The target is an FeS cluster biogenesis domain-containing protein: MFSISSKAAEKAKMILKQEGKEGWGLRIFSAEGYCSPSFGLDIDENPQEGDEVVEKDGLRVFMDKQTFDLLSELELDYYEDEEQEGFILKGPMPSCGPGCGGSCGV

The starting design is a 67-residue minibinder: SLRLRIYYFLMMVDLPDGNAVAAQVGIMLVEEEKDTLESIKEKMRKEMEENEEEYMERILKKLGKKQ

Backbone model:
Amino acid sequence: MFSISSKAAEKAKMILKQEGKEGWGLRIFSAEGYCSPSFGLDIDENPQEGDEVVEKDGLRVFMDKQTFDLLSELELDYYEDEEQEGFILKGPMPSCGPGCGGSCGV
Amino acid sequence: SLRLRIYYFLMMVDLPDGNAVAAQVGIMLVEEEKDTLESIKEKMRKEMEENEEEYMERILKKLGKKQ
Repeated sequence: MFSISSKAAEKAKMILKQEGKEGWGLRIFSAEGYCSPSFGLDIDENPQEGDEVVEKDGLRVFMDKQTFDLLSELELDYYEDEEQEGFILKGPMPSCGPGCGGSCGV
Repeated sequence: SLRLRIYYFLMMVDLPDGNAVAAQVGIMLVEEEKDTLESIKEKMRKEMEENEEEYMERILKKLGKKQ
């Protein structure tokens, strides 16, 4: 099941506050990459029809069903170190689907 | 009247242990009125294809420093 770390939820809520959209949610969307899916983060006030909603520490996270399936075993986290910081999704490689074409055999 | 939205985009990479990581590699500013979600997804895909090697290096560097 998709999960959200407390750190990631805290940072997302900070971003919403900075944008003047306290009480909104975080939207995760996916796009098909060459070898694996890519993900984007957005903010949205309400879920769209058919969205899955995941809640952590008062933060609502919206995603369409396709994205929810891709994230099903992943965790949204936030890394921070002296040089860099940012969101990270980690977990097992999603099952072979679009873009599993062989040339990405790294 | 807000014309620009900030999108955070994450690139997925494989790890030798069979895990994957999608780490933030950048932000994208888009005009909300002129771009749809599908348009934004396409722009994100092109950006990653064009910069895949650079972004992958940055992600792997971040993971190495996490040690």

The site spans two stretches of the target, roughly R27 to I43 and Y79 to P94, both made of strands and loops, with a few neighboring residues. Every structure and effect on binding described here comes from computation, not experiment. Each variant is built on the parent, the best design at that point, and all swaps are in the binder. The starting design cannot be placed reliably on the target.

## Variant 1: position 10

Once L is swapped to Y at position 10, in the first strand, the binder is predicted to hold the target more loosely. Neither design has a dependable pose, so no contact explains why the larger, aromatic side chain fares worse. The starting design remains the parent.

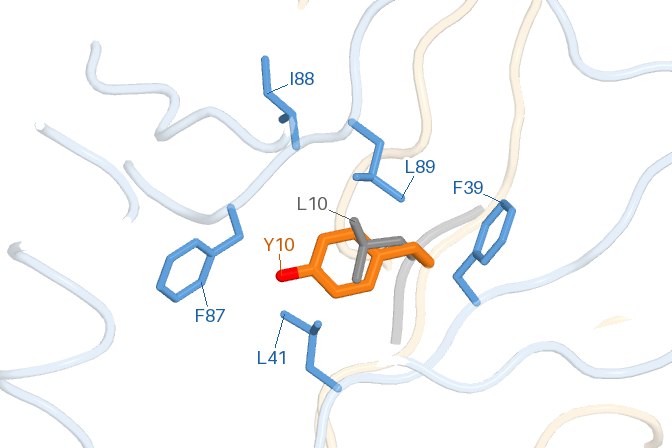
L to Y at position 10, with the old side chain gray, the new one orange, and target F39, L41, F87, I88 and L89 blue. Each close-up shows one of several predicted models, with close polar atoms joined by dashes; some don't hold up in repeat predictions, and the text doesn't count them.

## Variant 2: position 63

With L to F at position 63, in the helix, modelled affinity is far higher than the parent's. The binder now takes a well-defined position, in which F63 rests against target Y79 and I88. A broad aromatic ring plausibly covers this hydrophobic pair better than leucine does, although the earlier contacts are unknown. This variant becomes the parent.

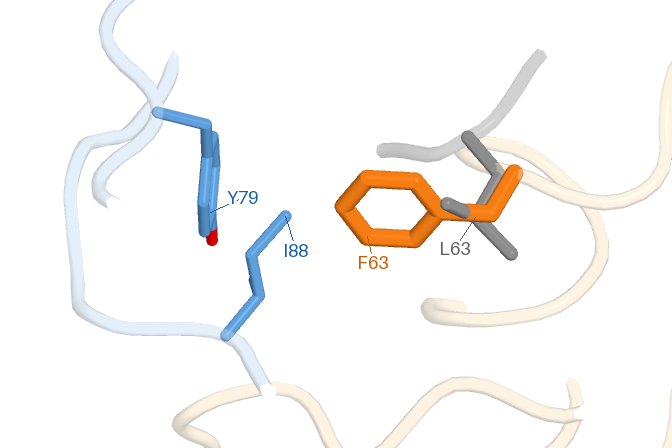
L to F at position 63, with target Y79 and I88.

## Variant 3: position 58

After R to K at helix position 58, predicted affinity is about the same. R58 only grazes target Q84, and K58 makes no lasting contact. The swap preserves the positive charge and appears to give up little of value. The parent keeps R58.

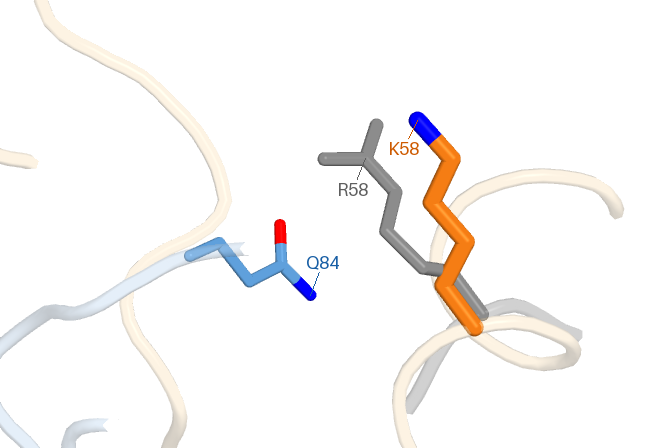
R to K at position 58, with target Q84.

## Variant 4: position 20

For the binder carrying A to V at position 20, in the second strand, computed association is on par with the parent. Both residues form a backbone hydrogen bond with target G91 and lie against target M93. Valine also reaches target P94, and binder G18 gains a backbone bond to M93, but binder M12 loses its contact with M93. These changes may offset one another, and A20 stays.

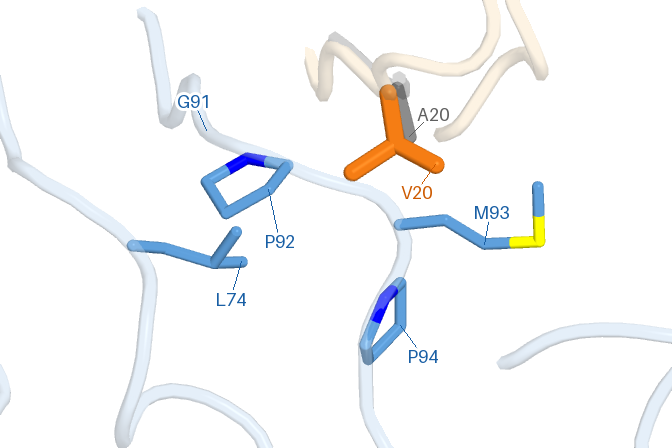
A to V at position 20, with target L74 and G91 to P94.

## Variant 5: position 22

The predicted outcome of A to S at position 22, in the second strand, is a loss of affinity. A22 sits against target F39 and L89 and pairs with the L89 backbone. Serine keeps both interactions with L89 but loses F39. Elsewhere, binder L10 gains contact with target F87, while binder N19 loses target G91. A polar hydroxyl probably suits this hydrophobic spot less well than a plain methyl group, and the swap is dropped.

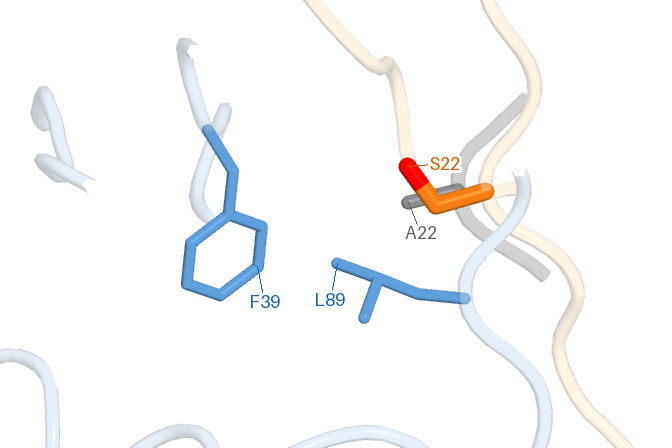
A to S at position 22, with target F39 and L89.

## Variant 6: position 9

When F is swapped to I at position 9, in the first strand, expected affinity holds. F9 brushes target F39 and G40, and I9 brushes only F39. Side chains alternate sides along a strand, and this one seems to point away from the main contact surface. The parent is unchanged.

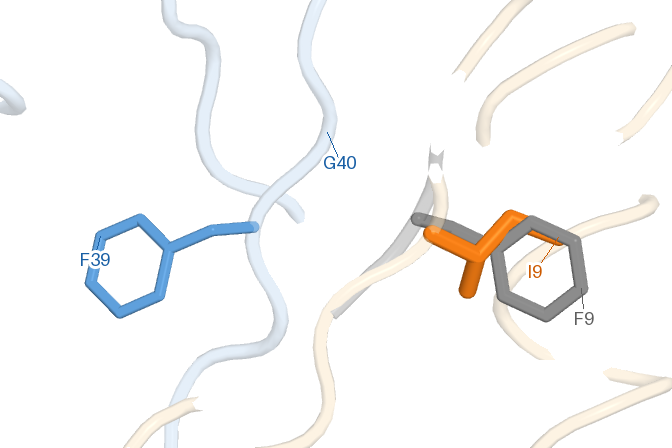
F to I at position 9, with target F39 and G40.

## Variant 7: position 20

Once A is swapped to Y at position 20, the binder is predicted to bind more loosely. Tyrosine retains the backbone bond to target G91 and the contact with M93, and adds P94, while binder M12 loses target M93. Valine makes much the same trade without penalty, so these contacts do not explain the decline. The bulky ring may be harder to accommodate beside the target loop. A20 stays.

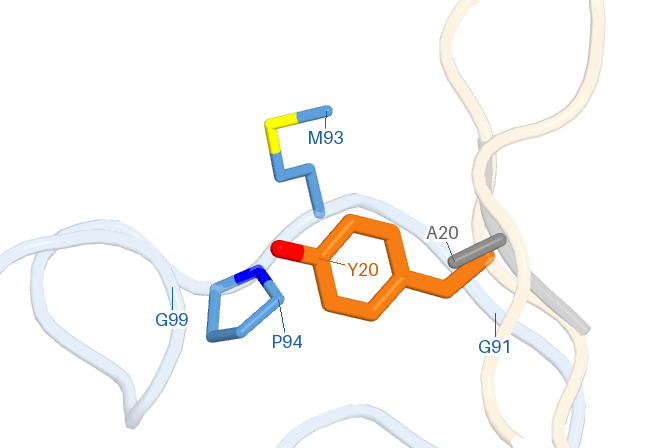
A to Y at position 20, with target G91, M93, P94 and G99.

## Variant 8: positions 8 and 48

With Y to R at position 8 and M to S at position 48, modelled affinity is far lower than the parent's. In the parent, strand residue Y8 lies against target L41 and pairs with its backbone, while helix residue M48 touches target S38. The variant has no reliable pose. Placing a charge beside L41 or shortening the helix side chain could each be harmful, but their effects cannot be separated. Neither swap is kept.

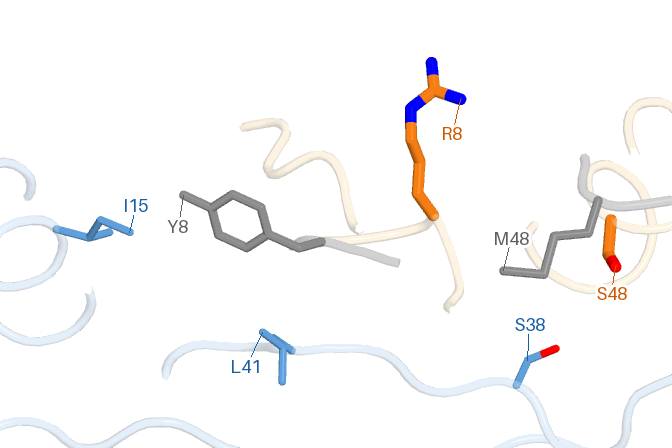
Y to R at position 8 and M to S at position 48, laid onto the parent's pose, with target I15, S38 and L41.

## Variant 9: position 10

After L to V at position 10, predicted affinity is much lower. The parent's L10 pairs with the backbone of target F39 and nestles among target F39, L41, I88 and L89, bridging both stretches of the site. With valine, the binder can no longer be placed with confidence. Valine generally suits strands, but it is probably too short to fill this space. L10 is retained.

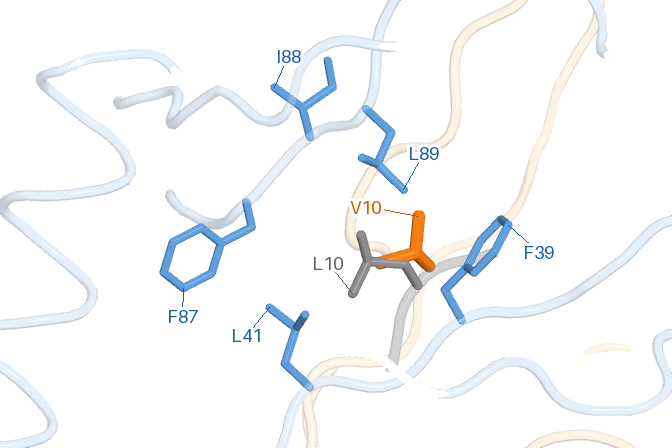
L to V at position 10, with target F39, L41, F87, I88 and L89.

## Variant 10: position 10

For the binder carrying L to E at position 10, computed association is strongly disfavored relative to the parent. Again no dependable pose emerges. Glutamate would bury a charge in the hydrophobic cluster that leucine occupies. Together with the tyrosine and valine results, this suggests a need for both nonpolar character and a particular size and shape. The parent stands.

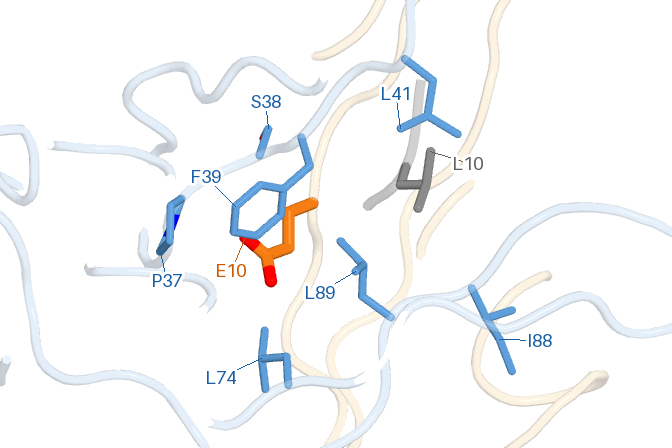
L to E at position 10, laid onto the parent's pose, with target residues including F39, L41, I88 and L89.

## Variant 11: position 3

The predicted outcome of R to M at position 3, in a loop, is essentially no change in affinity. Neither side chain contacts the target consistently, which likely explains why removing the charge matters little. Binder V21 picks up a contact with target I88 without evident benefit. R3 stays.

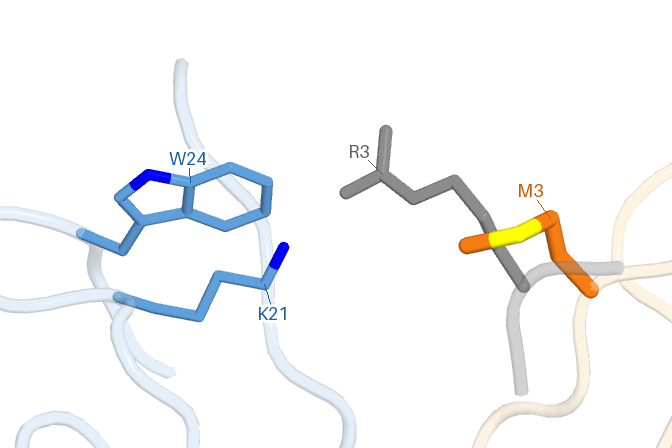
R to M at position 3, with target K21 and W24.

## Variant 12: positions 7 and 9

When the first strand takes Y to V at position 7 and F to M at position 9, expected affinity rises. V7 meets target F29 and D42, as Y7 does, and M9 only skims target F39. The new contacts lie elsewhere: binder L10 with target F87, binder V21 with target I88, and binder I40 with target F29. Less bulky side chains may let the binder settle more closely, though neither swap can be credited alone. Both pass into the new parent.

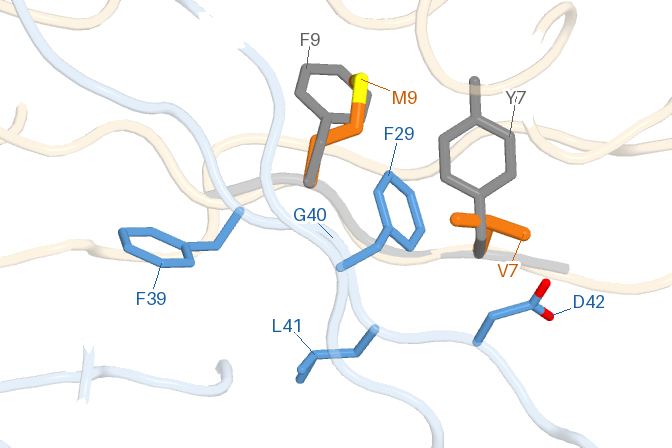
Y to V at position 7 and F to M at position 9, with target F29 and F39 to D42.

## Variant 13: positions 3 and 12

Once R to K at position 3 and M to L at position 12 are introduced, the binder is predicted to bind about as before. Loop position 3 still lacks a stable target contact. In the first strand, M12 touches target P37, F39 and P94 and hydrogen bonds through its backbone to target S36. L12 keeps only P37 and F39, suggesting that the other contacts are dispensable in this setting. Neither swap is carried forward.

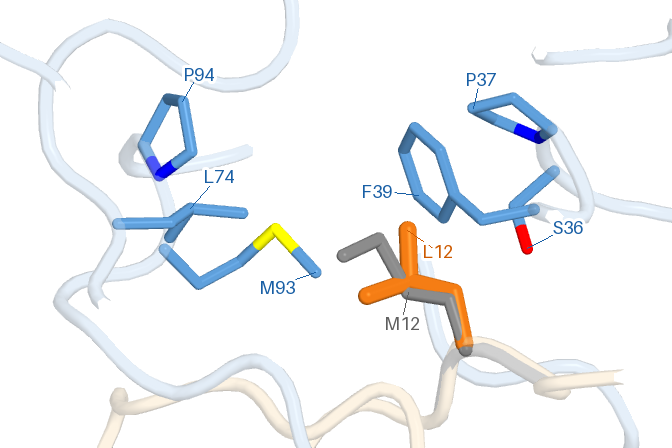
M to L at position 12, with target S36, P37, F39, L74, M93 and P94.

## Variant 14: position 20

With A to I at position 20, modelled affinity roughly matches the parent's. Isoleucine leaves target G91 and M93 and lies against target I88 instead. Binder N19 takes over the backbone bond to G91, while binder V21 trades target I88 for L74 and pairs with the target L89 backbone. Binder M12 loses its bond to target S36. The second strand appears to slide by one residue into a comparable arrangement. The parent keeps A20.

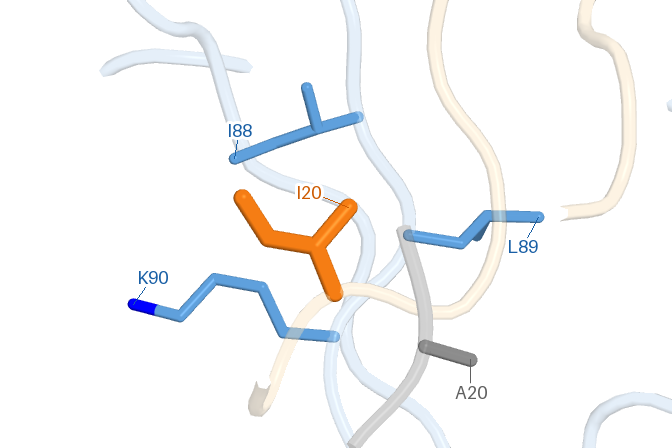
A to I at position 20, with the parent laid onto the variant's pose beside target I88, L89 and K90.

## Variant 15: position 52

After E to G at helix position 52, predicted affinity is higher. E52 makes only glancing contact with target Y34 and C35, and G52 with Y34 alone. Binder M48 now reaches target G33 and binder M56 reaches Y34, while binder K41 loses target A31. Glycine usually destabilizes helices, but removing the side chain may let this one approach the target loop more closely. This variant becomes the parent.

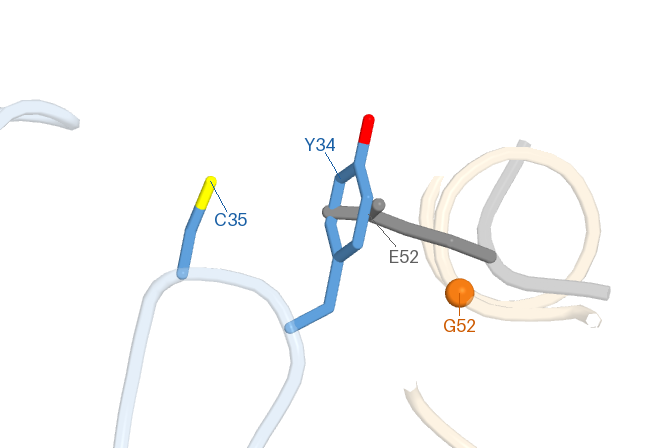
E to G at position 52, with target Y34 and C35.

## Variant 16: position 20

For the binder carrying A to V at position 20, computed association is on par with the updated parent. Valine preserves alanine's backbone bond to target G91 and its contact with target M93. Binder G18 again gains a backbone bond to M93 with no clear advantage, and the swap is not kept.

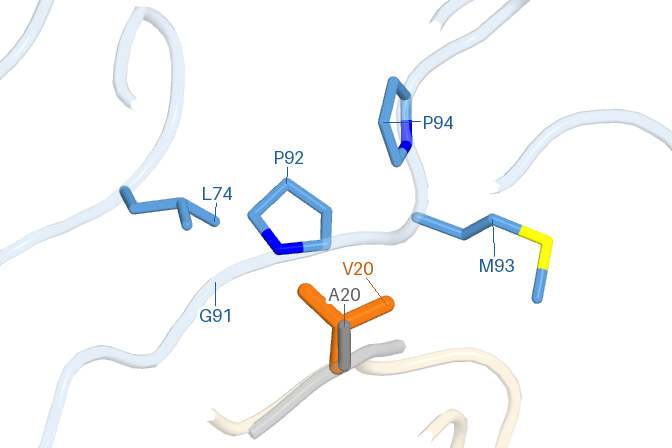
A to V at position 20, with target L74, G91, P92, M93 and P94.

## The best design and what the target favors

The best design overall is variant 15: SLRLRIVYMLMMVDLPDGNAVAAQVGIMLVEEEKDTLESIKEKMRKEMEENGEEYMERILKKFGKKQ

It carries L to F at position 63, Y to V at position 7, F to M at position 9 and E to G at position 52. Its predicted binding is far better than that of the start, and its interface is modelled with confidence.

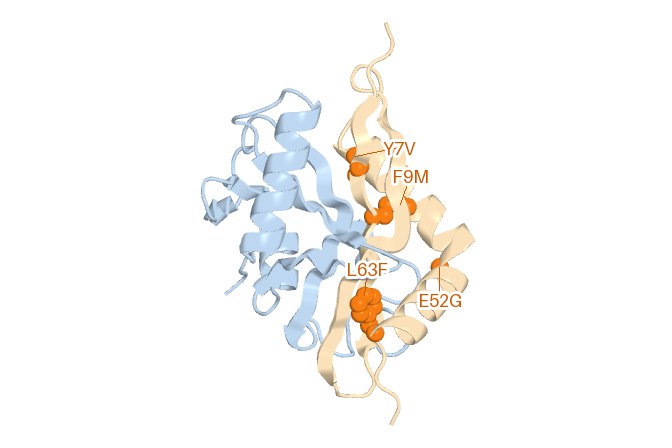
The final complex, with the target pale blue, the binder pale orange and the side chains that differ from the start as orange spheres.

The predictions favor a binder that pairs a strand with each stretch of the site. Binder Y8, L10 and M12 form backbone hydrogen bonds with target L41, F39 and P37, while binder A20, A22 and Q24 do so with target G91, L89 and F87. At the hydrophobic center, leucine is preferred at position 10 and a small, nonpolar alanine at 22. Along the helix, the predictions favor an aromatic ring at 63 against target Y79 and I88, and glycine at 52 beside target Y34. Binder L37, I40, M44, M48 and M56 add nonpolar contacts, though none is tested alone.

Positions 3, 9, 12 and 58 tolerate the swaps tried, V7 with M9 is favored as a pair, and position 20 accepts alanine, valine or isoleucine. The predictions argue against a shorter, charged or bulky aromatic residue at 10, serine at 22, tyrosine at 20, and arginine at 8 combined with serine at 48.